The target was a dirigent protein from Pentapetalae.

Target sequence: MEKAVLVAWILVLSVWTTPVHSKYYSKSRPYEPVQEKRTRLHFYVHDILSGNKPSAVQIAGPNTTKKEDGPTPFGTTFAIDDLLTEGPEITSKVIGNARGIYVSSSQGKDLTLVLYIDLGFTSGEFKGSSLSVFSRNPITENHRELAVVGGRGRFRLARGFVLVKTYSLNITNGDAVLEYTVEVVHP

Starting minibinder sequence: SRRRRRRQLLERFIYYLRAVLEKHKDDDPDDEDNKEFLKFMRDLLKEAEEALREEEEEEEREEQ

Predicted structure:
């Protein structure tokens, strides 16, 4: 009886001391490929500059502008918290947010934004996961291809692309609805 | 100043829309996607030009 109690306490103490000692800057091992999924997403992004509750707010830009600068003069920077919806209507089911910034990043005629955004999902299969986009967005093109450079949660190690089209544009206030078609590969 | 800012935004949009149409003028005219895109851009340009015209007419009435 006394020996059995001692052995039980030794086993309990051994379990408690084991996980404490792992200190490292890095560890590596050979990568073993796993079966991956190819996931397609389709949704609409609402970039609203107008009204008393805008989803996009200018945080930088030039002091003076010319007509040749186009709708977003070089250096214009917006912080965004845009809704993602299943359909193009603002009343459509909300499935997430596009959060981050975009910057007018071209001098001259090729009117290009650069996006630094997180596409986060708040409902459905991918609730709590997100995709990372750092990409050129050439707004003079019909279809714009954006790079998906990573992801979080279910999208950890994701890579892929987004095809963007303008669904609607209000030329008096700059409000836009953008159609996103996402194609990603992830574990 | 609100009217002047609105007019300036319209002028910048018109410049952009004309630049897009010029860039794509030689795209395949039989491609349905190109046709849809160019129609969308032309319709926006027409809307913007009408809006600018309306701003100019209102300015003239207010100067009387």
């Amino acid at each position: 009886m006394e020996k059995a109690v001692l052995v039980a306490w030794i086993l309990v103490l051994s379990v408690w001391t084991t996980p404490v000692h792992s200190k490292y800057y890095s560890k590596s091992r050979p990568y073993e490929p796993v079966q991956e999924k190819r996931t397609r997403l389709h949704f609409y992004v609402h970039d609203i500059l107008s009204g008393n509750k805008p989803s996009a707010v200018q945080i930088a830009g030039p002091n003076t502008t010319k007509k040749e600068d186009g709708p977003t003069p070089f250096g214009t920077t917006f912080a965004i918290d845009d809704l993602l919806t299943e359909g193009p209507e603002i009343t459509s089911k909300v499935i997430g947010n596009a959060r981050g910034i975009y910057v007018s990043s071209s001098q001259g005629k090729d009117l290009t934004l650069v996006l630094y955004i997180d596409l986060g999902f708040t409902s459905g299969e991918f609730k709590g996961s997100s995709l990372s986009v750092f990409s050129r967005n050439p707004i003079t093109e019909n279809h714009r291809e954006l790079a998906v450079v990573g992801g979080r949660g279910r999208f950890r190690l994701a890579r892929g692309f987004v095809l963007v089209k303008t669904y609607s544009l209000n030329i008096t206030n700059g409000d836009a609805v953008l159609e996103y078609t996402v194609e990603v590969v992830h574990p | 100043s609100r009217r002047r800012r609105r007019r300036q935004l319209l002028e910048r949009f018109i410049y952009y829309l004309r630049a897009v149409l010029e860039k794509h003028k030689d795209d395949d005219p039989d491609d349905e996607d190109n046709k849809e895109f160019l129609k969308f851009m032309r319709d926006l340009l027409k809307e913007a030009e009408e809006a600018l015209r309306e701003e100019e007419e209102e300015e003239e009435r207010e100067e009387q």

All structures and binding effects described here were predicted by computation, and none was measured.

## Mutant 1: E11N

Glu11, in the binder's first helix, only grazed target Lys67. Swapping it for asparagine left predicted binding about the same, and the starting design remained the incumbent. Asn11 made no stable contact, suggesting that the charge here mattered little.

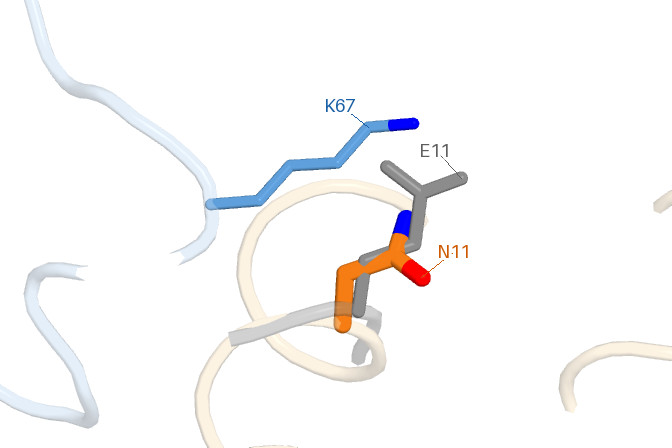
E11N beside target Lys67, with the old side chain in gray, the new one in orange and target residues in blue. Throughout, dashed lines are the polar contacts of just the one model drawn; the text counts only contacts that most of the models share.

## Mutant 2: R12Y

Binder Arg12 lay against target loop residues Thr65, Lys66, Lys67, Gly70 and Pro73, hydrogen-bonding to Thr65 and the Gly70 backbone. The predicted effect of tyrosine was neutral, and the swap was dropped. Its ring rested on target Pro71 and Pro73, which may have offset the lost hydrogen bonds.

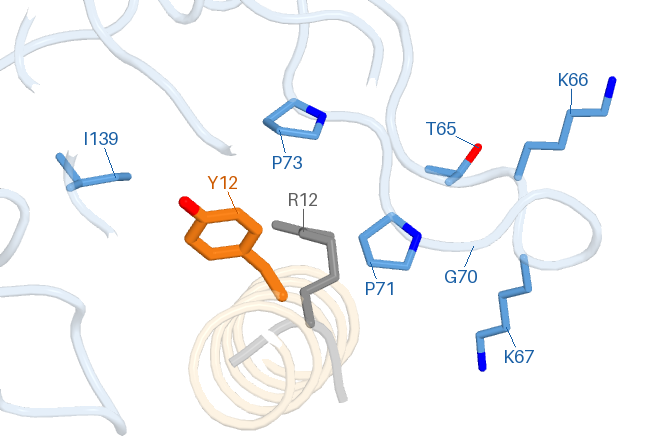
R12Y with target Thr65, Lys67, Gly70, Pro71 and Pro73.

## Mutant 3: F13H + Y15F + Y16M + K35R

Binder Phe13 touched target Pro71, Leu169, Ile171 and Gly174, and binder Tyr15 met target Lys67 and Glu68. Binder Tyr16 contacted target Pro71, Leu111, Ile139 and Thr140, while binder Lys35 had no regular partner.

The mutant was predicted to bind much like the incumbent and was not kept. His13 gained a hydrogen bond to the target's Ile171 backbone, Phe15 kept the same neighbors, and Met16 lost tyrosine's bond to the target's Ile139 backbone. Gain and loss may have canceled.

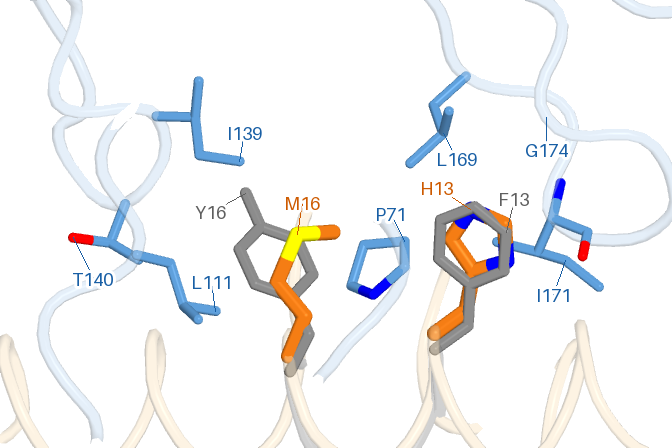
F13H and Y16M with target Pro71, Leu111, Ile139 and Ile171.

## Mutant 4: V20T

Binder Val20 sat against target Thr140. Threonine made no appreciable difference to expected affinity, so valine stayed. The new side chain kept that contact, probably because the two have similar branched shapes.

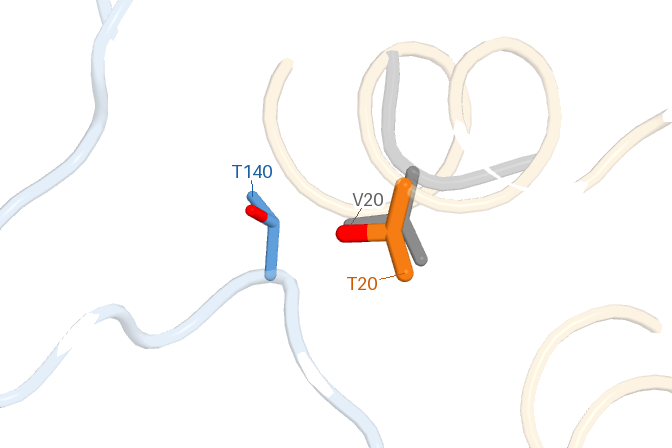
V20T next to target Thr140.

## Mutant 5: R4Q + Y16L + L17F + F40M

In the binder, Arg4 had no lasting contact, Tyr16 bonded to the target's Ile139 backbone, Leu17 brushed target Ile171, and second-helix Phe40 covered target strand residues Thr166 and Ser168. Predicted binding was essentially unchanged, and the incumbent stood.

Leu16 lost the hydrogen bond, but Phe17 reached target Leu169 and Ile171, perhaps compensating. Met40 preserved both strand contacts.

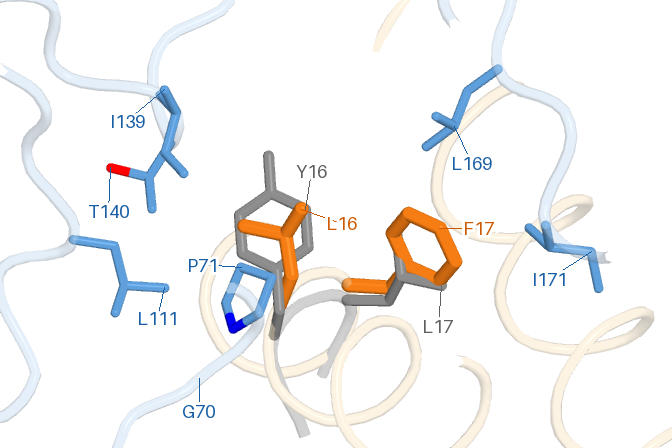
Y16L and L17F with target Pro71, Ile139, Leu169 and Ile171.

## Mutant 6: E11K + R12S + K23L + E47D

Binder Glu11 skimmed target Lys67, and binder Arg12 held the surrounding loop. Binder Lys23 formed a hydrogen bond with target Thr140 and a salt bridge with Glu141, while binder Glu47 leaned on target Ile171.

This combination was a poorer predicted binder and was discarded. Ser12 touched only target Gly70 and Pro71, Leu23 lost both polar interactions, and the shorter Asp47 scarcely reached Ile171. Losing the salt bridge was a plausible cost, though no swap was isolated.

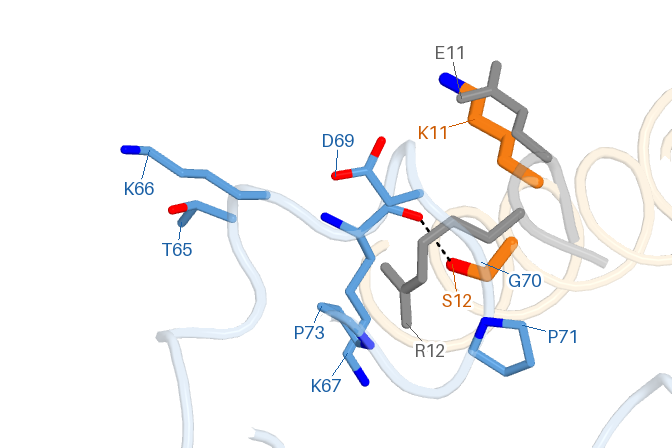
R12S and E11K with target Thr65, Lys67, Gly70 and Pro71.

## Mutant 7: R12F

Phenylalanine replaced binder Arg12, which had hydrogen-bonded to target Thr65 and Gly70. Expected affinity held about level, and arginine was retained. Phe12 merely grazed target Pro71, while binder Leu9 and Tyr15 found target Gly174 and Leu111, respectively. Arginine's loop contacts therefore seemed dispensable in this background.

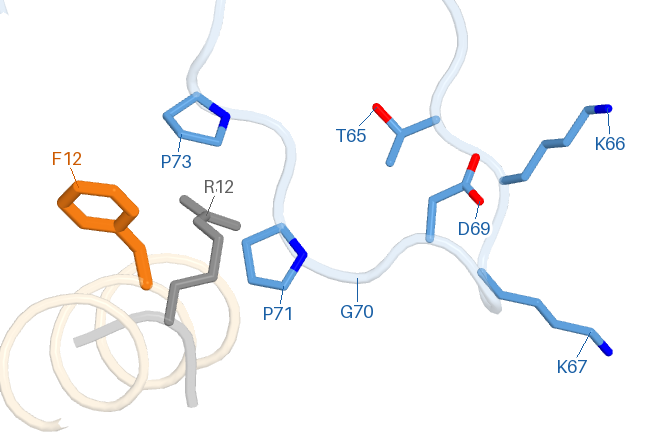
R12F with target Thr65, Gly70, Pro71 and Pro73.

## Mutant 8: R6Q + L9M + F37Y + F40H

Binder Arg6 and Leu9 lightly touched target Thr172, with Leu9 also near Ile171. Binder Phe37 rested on target Asn142, and binder Phe40 on target Thr166 and Ser168. Together the swaps were expected to reduce affinity, and none was kept.

Met9 reached target Gly174 and Tyr37 stayed on Asn142, but His40 had no stable partner. A smaller, more polar ring probably covered the strand less well, although the other swaps may have contributed.

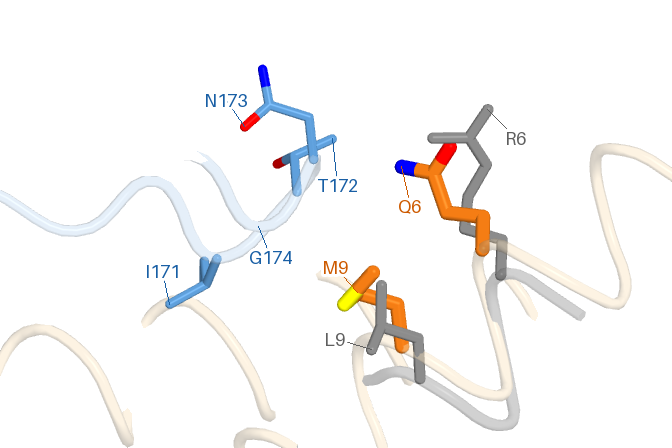
L9M and R6Q with target Ile171, Thr172, Asn173 and Gly174.

## Mutant 9: R2E + V20T + E36R + R61A

Binder Arg2 and Arg61 made no persistent contact, Val20 touched target Thr140, and binder Glu36 just reached target Lys165. The predicted effect was negligible, leaving the incumbent in place. Thr20 again met Thr140, and the other new residues stayed off the target, which likely explained why the charge changes were tolerated.

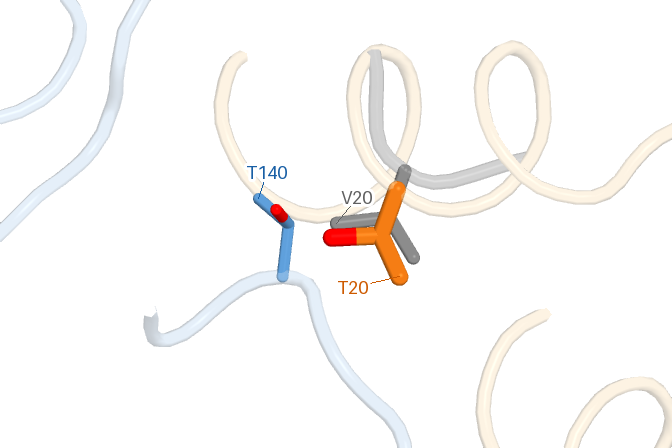
The V20T swap with target Thr140.

## Mutant 10: F13S + Y15K + F37K + F40V

These swaps replaced four binder aromatics: Phe13 on target Leu169 and Ile171, Tyr15 on target Lys67 and Glu68, Phe37 on target Asn142, and Phe40 on target Thr166 and Ser168. The mutant was predicted to bind far more weakly and was rejected.

It could not be placed reliably on the target, so its contacts were unknown. Stripping large rings from both helices presumably removed too much packing surface.

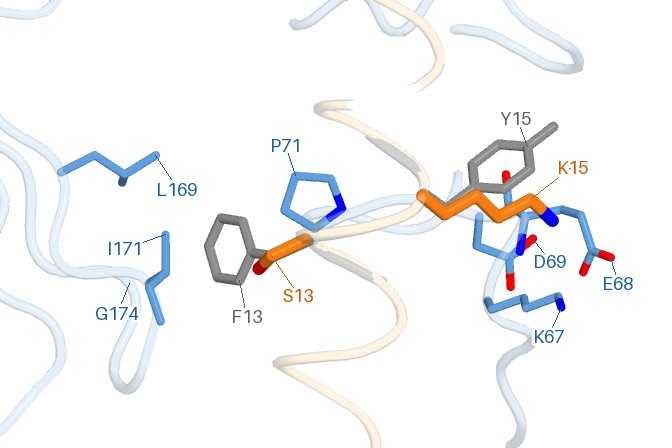
F13S and Y15K laid onto the incumbent's pose, with target Lys67, Glu68, Leu169 and Ile171.

## Mutant 11: F13H

Binder Phe13, lying among target Pro71, Leu169, Ile171 and Gly174, was now changed alone. The predicted effect was positive, and this mutant became the incumbent.

His13 stayed against Ile171 and hydrogen-bonded to its backbone. Histidine likely suited this loop because it offered a flat ring with a polar nitrogen. Nearby, binder Leu10 gained target Thr172, and binder Arg12 shifted its hydrogen bonding to the target's Thr64 backbone. The accompanying swaps in mutant 3 had apparently masked the benefit.

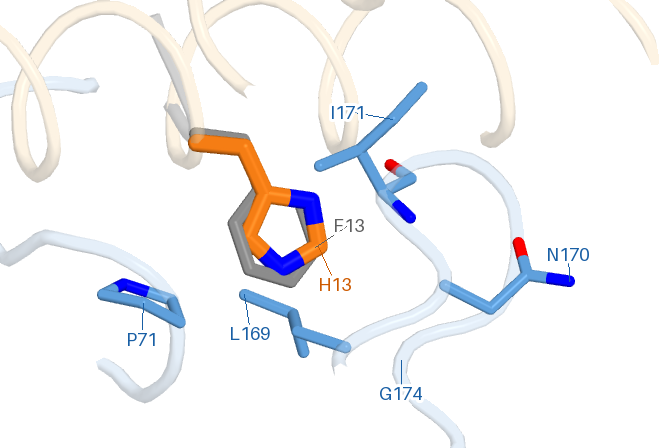
F13H with target Pro71, Leu169, Ile171 and Gly174.

## Mutant 12: L9E + L10D + K23R + E47K

In the new incumbent, Leu9 touched target Asn173, and Leu10 touched target Ile171 and Thr172. Binder Lys23 bonded to target Thr140, and binder Glu47 lay against Ile171. The predicted effect was strongly negative, so the swaps were abandoned.

No trustworthy bound structure emerged. Putting carboxylates where leucines had covered the loop may have been costly, since charged groups resist losing their surrounding water, but the four effects could not be separated.

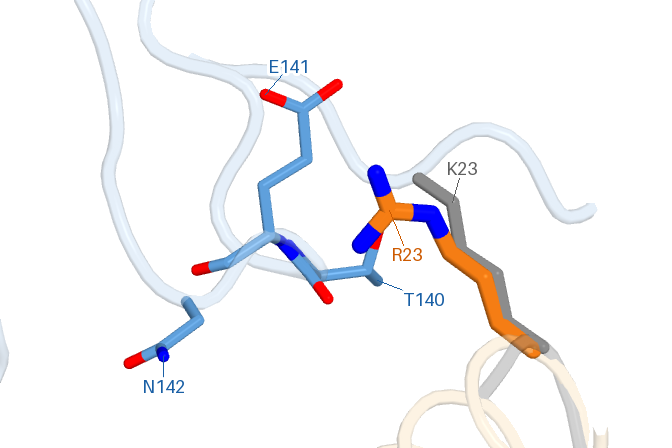
K23R laid onto the incumbent's pose, with target Thr140, Glu141 and Asn142.

## Mutant 13: F40I

Binder Phe40 contacted target Thr166 in the incumbent. With isoleucine there, the design was predicted to bind worse, and phenylalanine stayed.

Ile40 made no consistent contact, and binder Leu44 lost target Leu169. Reach and nonpolar character both seemed to matter, since the long methionine had kept contact with this strand whereas histidine and isoleucine had not.

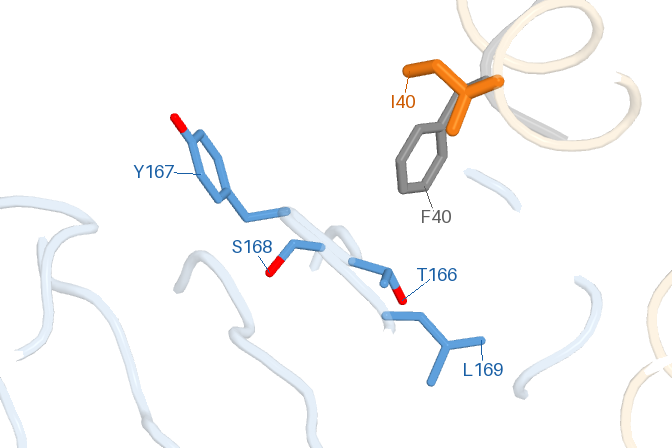
F40I with target Thr166, Tyr167, Ser168 and Leu169.

## Mutant 14: Q8L + E11H + A19V + V20I

Binder Gln8 and Val20 rested on target Thr65 and Thr140, respectively, while binder Glu11 and Ala19 only brushed target Lys67 and Leu111. The mutant was predicted to bind more tightly, and all four swaps joined F13H in the incumbent.

Leu8 spanned target Thr65 and Lys67, and binder His11 settled on Lys67. Val19 reached target Lys109 and Leu111, while binder Ile20 kept Thr140. Fuller packing, possibly along the lysines' hydrocarbon stems, was the likely reason, though no single swap could be credited.

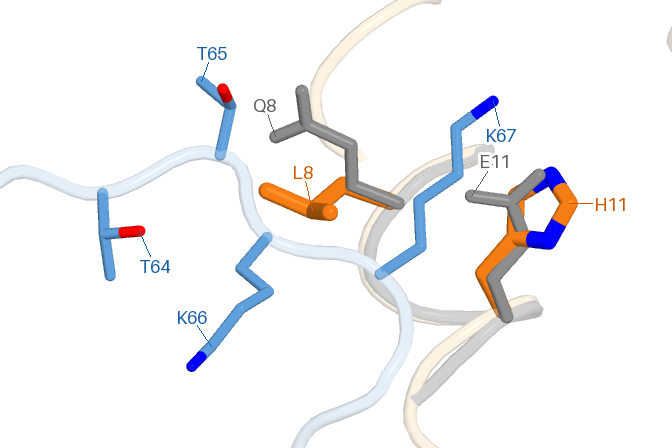
Q8L and E11H with target Thr64, Thr65, Lys66 and Lys67.

## Mutant 15: L10I + R12Y + Y16L + D33E

Binder Leu10 touched target Ile171 and Thr172. Binder Arg12 bonded to the target backbone at Thr64 and Lys66, as binder Tyr16 did at Ile139. Binder Asp33 hydrogen-bonded to target Asn142 and His143 and formed a salt bridge with Lys165.

The result was a poorer predicted binder, and the incumbent stood. Ile10 kept only Thr172, Tyr12 and Leu16 lost the backbone bonds, and Glu33 retained only the His143 bond. R12Y and Y16L had been tolerated in other backgrounds, so the cost may have come from L10I, D33E or the accumulated losses.

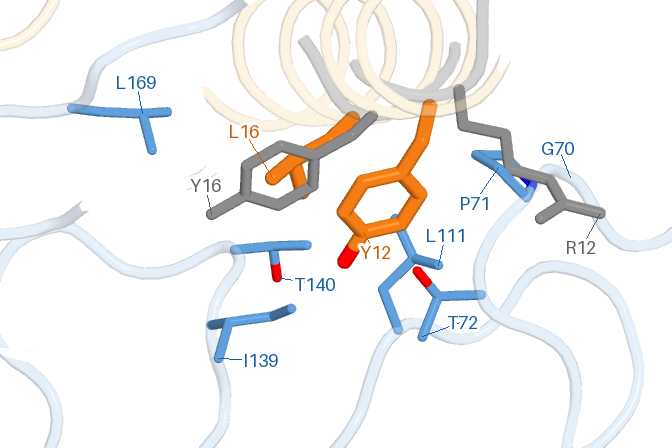
R12Y and Y16L with target Pro71, Thr72, Leu111 and Ile139.

## The best design and what the target favored

The best design was mutant 14, carrying Q8L + E11H + F13H + A19V + V20I. It was predicted to bind far better than the start, with a confidently modelled interface.

Final sequence: SRRRRRRLLLHRHIYYLRVILEKHKDDDPDDEDNKEFLKFMRDLLKEAEEALREEEEEEEREEQ

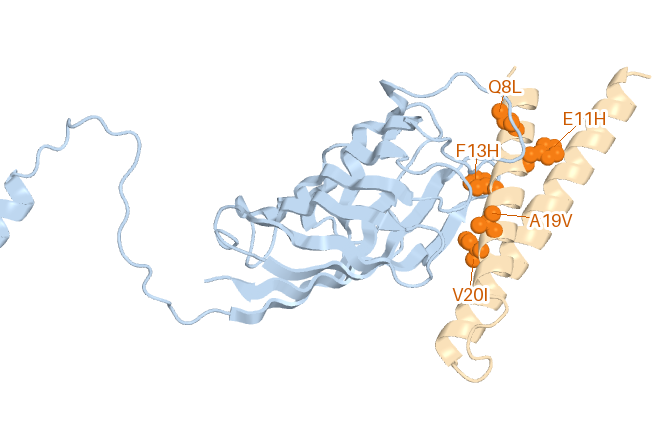
The whole final complex, with the target in pale blue, the binder in pale orange and side chains that differ from the start as orange spheres.

The predictions favored histidine at binder position 13, bonded to the target's Ile171 backbone, with binder Leu10, Leu44, Glu47 and Ala48 gathered around the same target residue. They also favored a long nonpolar side chain, such as phenylalanine, at binder position 40 over target Thr166. Single swaps supported the choices at 13 and 40. Binder Leu8, His11, Val19 and Ile20 were favored as a group, apparently for added packing.

With evidence only from combined swaps, the predictions leaned toward preserving the polar contacts of binder Lys23 with target Thr140 and Glu141, and of binder Asp33 with target Asn142, His143 and Lys165. Binder Arg12 and Tyr16 supplied hydrogen bonds to the target backbone but appeared more replaceable. The changes to avoid were a shorter or more polar residue at binder position 40, the loss of several interface aromatics at once and, less certainly, acidic residues at binder positions 9 and 10.